Fitting a nanobody to an FAD dependent oxidoreductase

An aspartate sits among valines and leucines on a helix of the target, an FAD dependent oxidoreductase from Geodermatophilaceae. This helix and its surroundings form the site for a nanobody binder. Every structure and effect on binding described here is computed, not measured.

Target sequence: MTSVGIPRSTDVVVVGGGATGSAAAWWLARRGVGVVLLERVGPGYRPGTPRGRVDPALVAEGRRLWAELGQEAGQQMDPGTAVTVLQDAAAAHGAVIGHHRRVTAVLPDGDGVRARQAAGADVHARVAVVTAGDRTPALLGPGFLLPDRVSPVVLRRVVVGPAGGCGLVGAPAVGRVLADLALGQPGIPVPALTA

Starting nanobody: QVQLQESGGGLVQAGGSLRLSCAASGSILSILSVGWYRQAPGKQRELVAHSVSELFITYADSVKGRFTISRDNAKNTVYLQMNSLKPEDTAVYYCNANIFLRGGGAEEYWGQGTQVTVSS

Computed backbone of the complex, before any changes:
Amino acid sequence: MTSVGIPRSTDVVVVGGGATGSAAAWWLARRGVGVVLLERVGPGYRPGTPRGRVDPALVAEGRRLWAELGQEAGQQMDPGTAVTVLQDAAAAHGAVIGHHRRVTAVLPDGDGVRARQAAGADVHARVAVVTAGDRTPALLGPGFLLPDRVSPVVLRRVVVGPAGGCGLVGAPAVGRVLADLALGQPGIPVPALTA
Amino acid sequence: QVQLQESGGGLVQAGGSLRLSCAASGSILSILSVGWYRQAPGKQRELVAHSVSELFITYADSVKGRFTISRDNAKNTVYLQMNSLKPEDTAVYYCNANIFLRGGGAEEYWGQGTQVTVSS
Repeated sequence: MTSVGIPRSTDVVVVGGGATGSAAAWWLARRGVGVVLLERVGPGYRPGTPRGRVDPALVAEGRRLWAELGQEAGQQMDPGTAVTVLQDAAAAHGAVIGHHRRVTAVLPDGDGVRARQAAGADVHARVAVVTAGDRTPALLGPGFLLPDRVSPVVLRRVVVGPAGGCGLVGAPAVGRVLADLALGQPGIPVPALTA
Repeated sequence: QVQLQESGGGLVQAGGSLRLSCAASGSILSILSVGWYRQAPGKQRELVAHSVSELFITYADSVKGRFTISRDNAKNTVYLQMNSLKPEDTAVYYCNANIFLRGGGAEEYWGQGTQVTVSS
């Protein structure tokens, strides 16, 4: 383990610790997948949440998942508290949560990827989940265009979360979608688990 | 070890409906994503409908509003409800799934295809 507690390699690296990134880390970790989440700022801080229209199926599943976490989902959820709940749940399942870890690039690395940090060692992974919103082009390169307005994107071992629009209620469901897309990438070894 | 088996194809008149099924069997922990593809004679295979986690669903523009993908998790079966069928929908329809296996790992599987023929 590095001197700052961030492992140098993992199965999935999550870049961006907002609600959707934290939910993806939670869902991956609860399935036994090795996860490192890297967030630029400190615990609990979250800029305002977009208020777009949200797919009712995502809202319904999100409410179900929030209830599993002991939370009453609604428009009144404090964003900092919501992120903390998700990150704590992810960590309880073995995810490593790295605050104050600014990622500057997500780069190819053989059959996988690496997340380059502004300070500290690269984190090597089989897949990256990028939930950095408007910062995504800076991470993936100047030629990267954000895709359709609300769709996740899969680009060679990189899953990019939607730029807008799920709100806090739907975030756990969006995180599930991102996690399932990441697991669908070739070559991720996932431990056998029985229900 | 996982197999996808399609059913429900056939001959139908324009304006009619069909429901395709795709049953997954084997050592499955969960279905991560599933899609329906079609291939008409002399054409490349194209995506018709795709579903990730039952939550993120996309359709080809040519079938929006007419086709609906759905799933019964208890039966590990995926459906494609096809309404208002047109002669242009004539094709072999294939299901495709990414499946998280009980032994670990995720794998892609394809069904054998089922013929849909829409007469004018």

Numbering is sequential along each chain, with no antibody scheme. The aspartate, target D180, initially accepts a hydrogen bond from binder S53. In the binder's CDR1 loop, L32 rests on target D180 and L183. CDR2 gathers V52, S53, L55 and F56 around target V177, and F100 in CDR3 meets target V190.

1. The first variant changes the binder from L to E at position 55 and G to V at position 104. L55 lies against target E61, A173 and V177, while G104 grazes target A192. Predicted binding is greatly reduced, and no reliable complex emerges. A carboxylate near target E61 may be repelled, though the valine could also contribute.

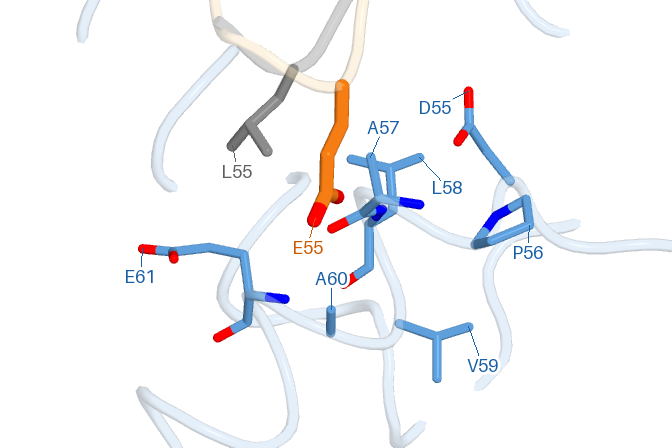
L to E at position 55, overlaid on the earlier pose near target A57, L58 and E61, with the old side chain gray, the new one orange and target residues blue. Throughout, dashed lines are the polar contacts of just the one model drawn; the text counts only contacts that most of the models share.

2. This variant has S to E at position 33 and L to Y at position 55. S33 has no lasting contact, and L55 meets target E61, A173 and V177. The modelled interaction gets stronger, and both mutations are carried forward. E33 brushes target L181, while Y55 lies against target A57, L58 and V177. Binder F56 gains target P162 and V174, V52 trades target V177 for P152, L32 loses target L183, and S53 loses target R176. The aromatic ring plausibly reseats CDR2, but its effect is not separated from that of E33.

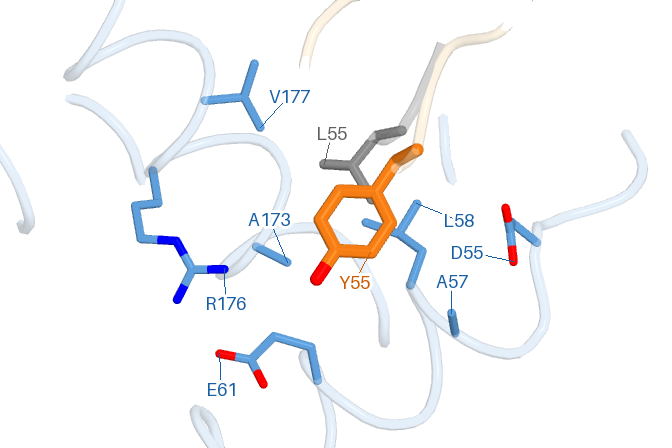
L to Y at position 55 near target A57, L58 and V177, with the old binder overlaid on the new pose.

3. R to L at position 102 replaces a CDR3 residue that skims target T194. The mutation is predicted to be harmless but brings no gain, so R102 stays. L102 finds no steady partner, suggesting that this side chain matters little.

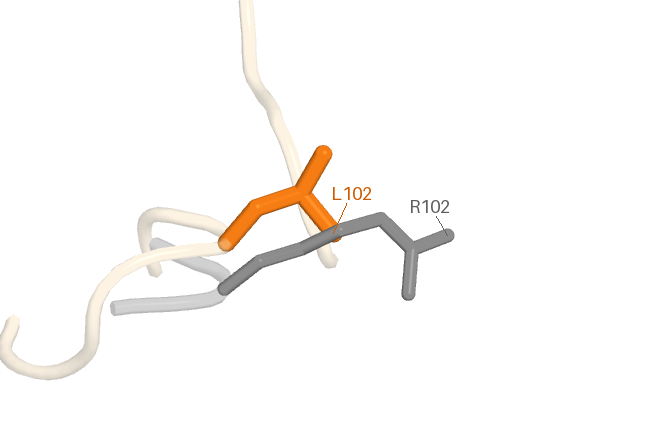
R to L at position 102, with no target residue near enough to draw.

4. G to D at position 105 accompanies A to V at position 106. G105 grazes target L183 and G184, and A106 rests on G184, sharing a backbone hydrogen bond. The variant underperforms badly in silico, has no dependable placement and is dropped. Larger side chains may keep the two backbones apart, although either mutation could be responsible.

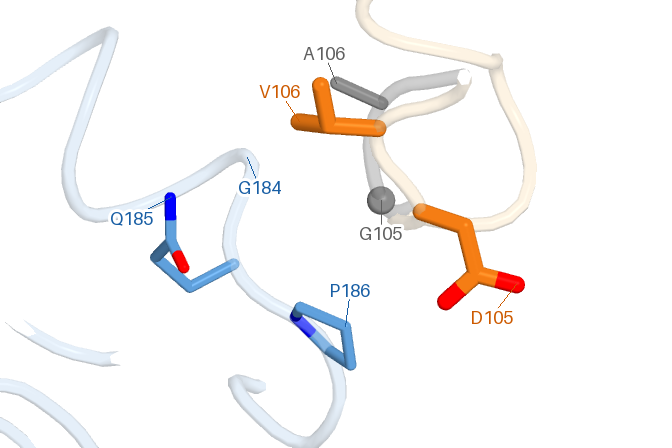
G to D at position 105 and A to V at position 106, beside target G184, Q185 and P186.

5. Next come F to E at position 100 and G to H at position 105. In the best design so far, F100 leans on target L183 and G184, which G105 touches lightly. The pair is predicted to be very harmful and is discarded. With the binding geometry uncertain, lost nonpolar contact at 100 and crowding at 105 are both possible causes.

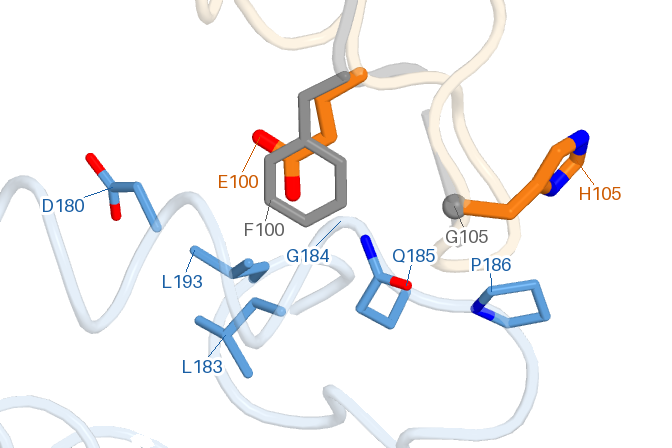
F to E at position 100 and G to H at position 105, overlaid on the earlier pose near target D180, L183 and G184.

6. L to W at position 29 is paired with Y to S at position 55. L29 contacts target L193, and Y55 covers target A57, L58 and V177. The modelled interaction gets much weaker, with no clear docking arrangement, and neither mutation is kept. Serine probably leaves the nonpolar patch uncovered, and tryptophan may be too bulky.

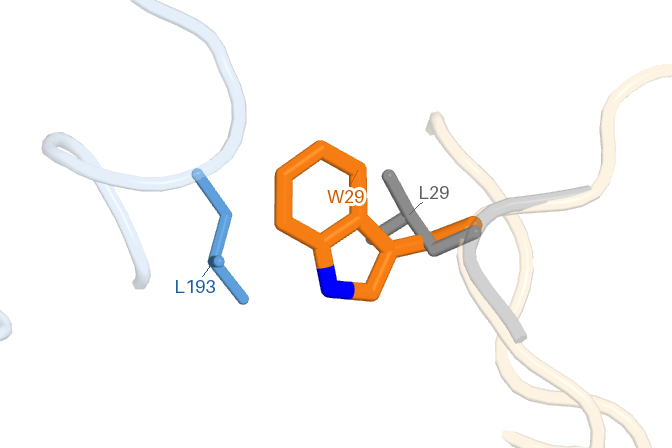
L to W at position 29, overlaid on the earlier pose beside target L193.

7. This variant combines E to G at position 33 with I to F at position 57. E33 only brushes target L181, as I57 does target S151. Predicted binding is sharply reduced, and the variant, which cannot be placed reliably, is set aside. Such faint contacts do not explain the loss; altered loop shape might.

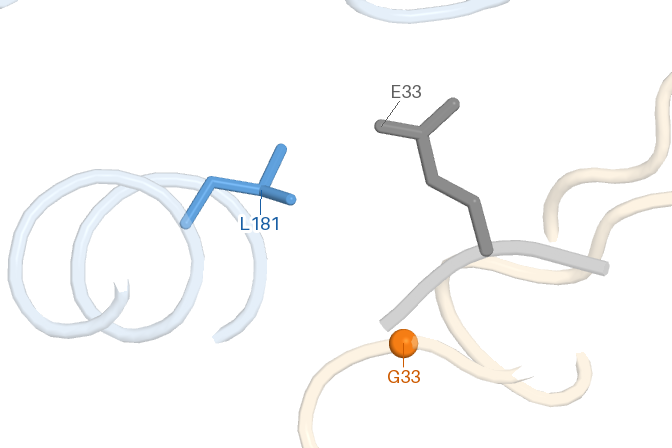
E to G at position 33, beside target L181.

8. L to P at position 29 alters the residue lying against target L193. This mutation alone is predicted to be very harmful, yields no trustworthy complex and is rejected. Proline restricts the backbone and lacks leucine's reach, so it may both distort CDR1 and give up the contact.

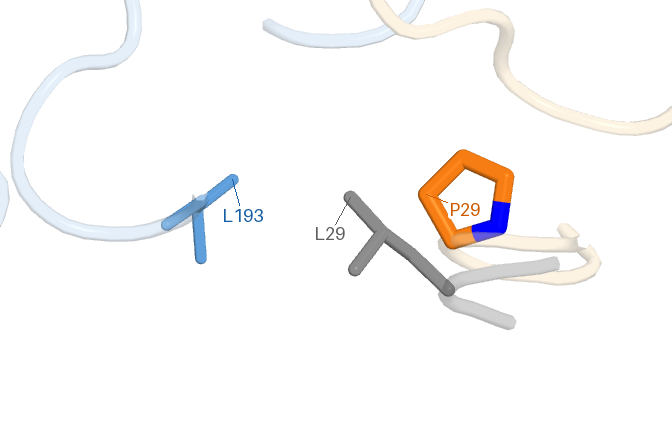
L to P at position 29, overlaid on the earlier pose beside target L193.

9. Y to D at position 55 comes with A to L at position 106. Y55 covers target A57, L58 and V177, and A106 hydrogen bonds to the backbone of target G184. In silico the variant falls far below the best design so far, which stands. No convincing pose results, perhaps because aspartate suits the nonpolar patch poorly or because leucine crowds the backbone pairing.

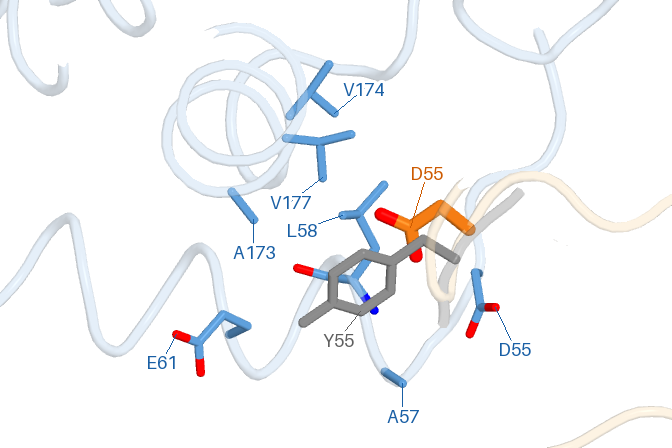
Y to D at position 55, overlaid on the earlier pose near target A57, L58, E61 and V177.

10. In CDR3, F to L at position 100 joins A to G at position 106. F100 leans on target L183 and G184, and A106 both touches and hydrogen bonds to G184. Predicted binding is improved, making this the best design so far. L100 retains target L183, while G106 keeps the backbone bond without pressing against G184. Smaller residues may let the loop settle more comfortably, though neither mutation can be credited alone.

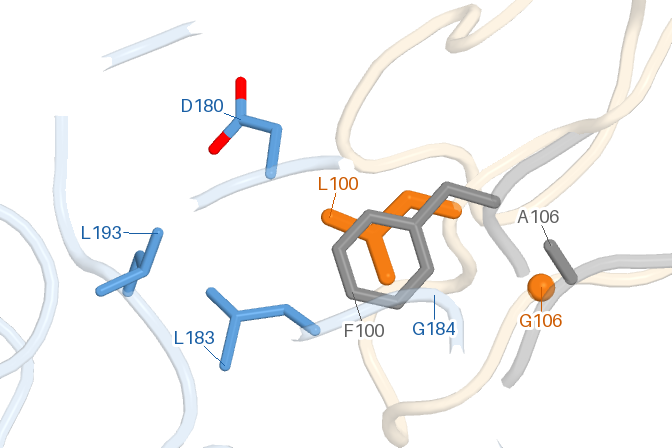
F to L at position 100 and A to G at position 106, near target D180, L183, G184 and L193.

11. The mutations here are L to V at position 32 and F to D at position 56. L32 meets target D180 and L181, while F56 nestles among target S151, P152, P162, V174 and V177. The modelled interaction gets far weaker and loses any definite orientation, so both are dropped. Burying a charge in the ring's largely nonpolar pocket is probably costly, and the shorter valine may add to the loss.

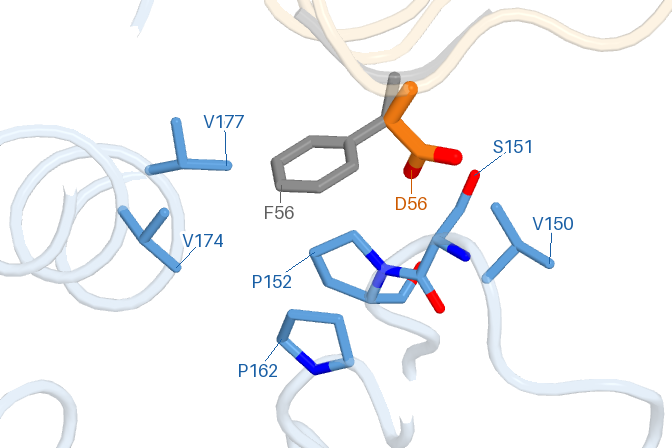
F to D at position 56, overlaid on the earlier pose among target P152, P162, V174 and V177.

12. L to F at position 29 changes the binder's contact with target L193. The variant outperforms the best design so far in silico and takes its place. F29 keeps L193 and also reaches target R31. The flat ring seems broad enough to span both the leucine and the arginine side chain.

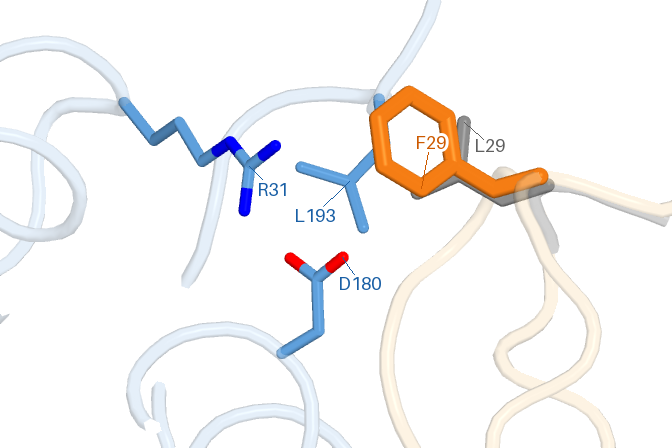
L to F at position 29, near target R31, D180 and L193.

13. R to G at position 102 removes the side chain of a residue that now shares a backbone hydrogen bond with target L193. Predicted binding is essentially unchanged, and R102 is retained. G102 makes the same bond. Together with the earlier leucine, this suggests that the position needs no particular side chain.

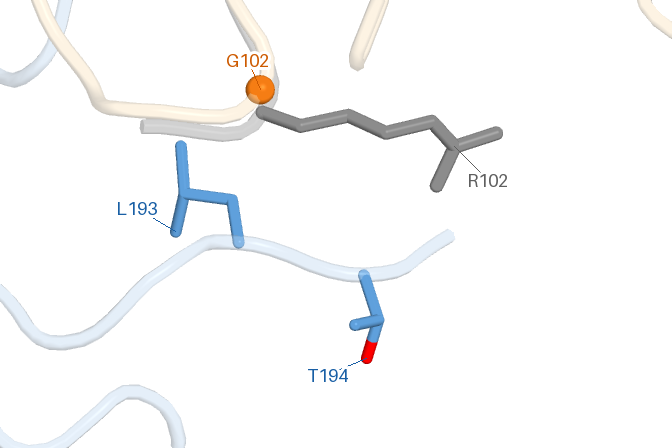
R to G at position 102, beside target L193 and T194.

14. S to T at position 53 adds a methyl group to a residue resting on target V177. Predicted binding is reduced, so serine stays. T53 still meets V177, and the contacts alone do not explain the decline. A branched side chain may simply fit less easily.

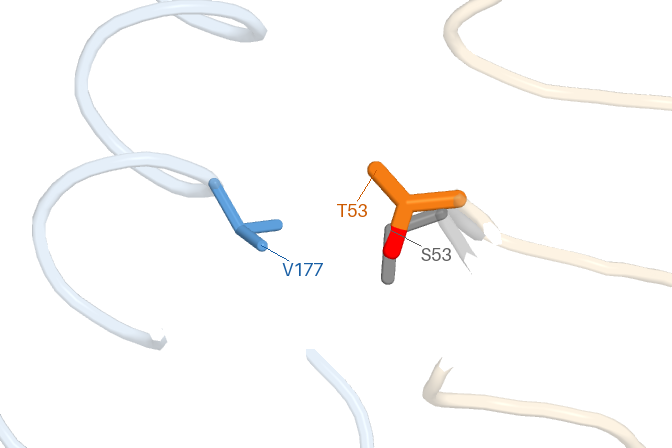
S to T at position 53, beside target V177.

15. Y to K at position 55 is combined with G to K at position 105. Y55 covers target A57, L58 and V177, and G105 now hydrogen bonds to the backbone of target L183. The pair is predicted to be very harmful, leaves the complex ill defined and is not adopted. Lysine may be a poor substitute for the ring, an obstacle to the close backbone approach, or both.

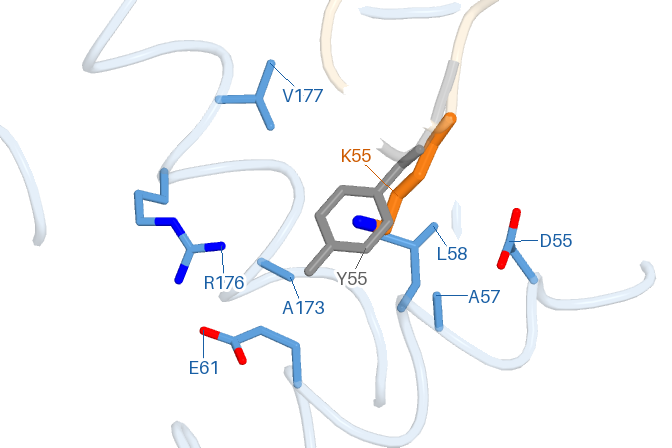
Y to K at position 55, near target A57, L58, E61 and V177.

16. This variant carries T to N at position 58 and E to D at position 107. T58 skims target S151, and E107 has no steady partner. The modelled interaction stays about as strong, and neither mutation is carried forward. N58 gains a hydrogen bond to S151, while D107 remains unengaged. The new bond may merely replace one made with water.

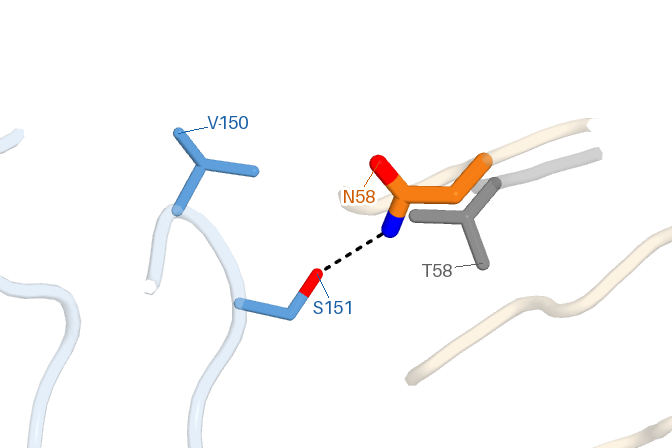
T to N at position 58, beside target V150 and S151.

17. F to N at position 29 is tried with Y to L at position 55. F29 spans target R31 and L193, and Y55 covers target A57, L58 and V177. Predicted binding is greatly reduced, and the variant is discarded. N29 keeps only L193, and L55 exchanges target V177 for A173. Binder L32 also loses target L181, and L100 loses target D180. Removing both rings appears to loosen the wider interface, although their shares cannot be separated.

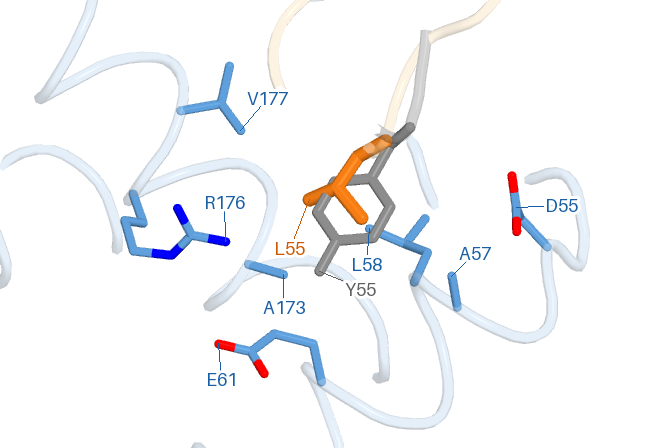
Y to L at position 55, near target A57, L58, A173 and V177.

The best design overall is variant 12, which far outperforms the starting nanobody in silico and has a confidently predicted interface. It carries F29, E33, Y55, L100 and G106.

Final sequence: QVQLQESGGGLVQAGGSLRLSCAASGSIFSILEVGWYRQAPGKQRELVAHSVSEYFITYADSVKGRFTISRDNAKNTVYLQMNSLKPEDTAVYYCNANILLRGGGGEEYWGQGTQVTVSS

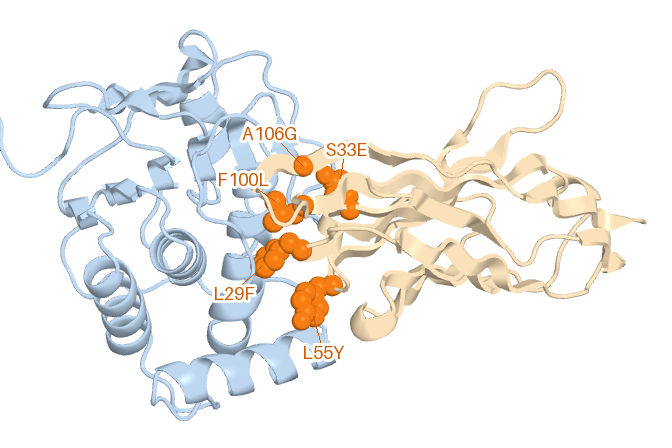
The whole final complex, with the target pale blue, the binder pale orange and side chains that differ from the start as orange spheres.

Against this target, the predictions favor nonpolar packing combined with backbone hydrogen bonds. In CDR2, they favor aromatic rings: Y55 over target A57, L58 and V177, and F56 among target S151, P152, P162 and V174. Beside these, V52 meets target P152 and L181, and a small S53 fits against target V177. In CDR1, they favor F29 across target R31 and L193, with L32 on target D180 and L181.

In CDR3, the favored arrangement sets a nonpolar L100 against target D180, L183 and L193, while G105 and G106 bond to the backbone of target L183 and G184. Position 102 bonds to target L193 through its backbone and tolerates different side chains.

The predictions argue directly against proline at 29 and threonine at 53. Less certainly, because the mutations come in pairs, they discourage charge at 55, 56 or 100, bulk at 104 to 106, and glycine at 33 together with phenylalanine at 57.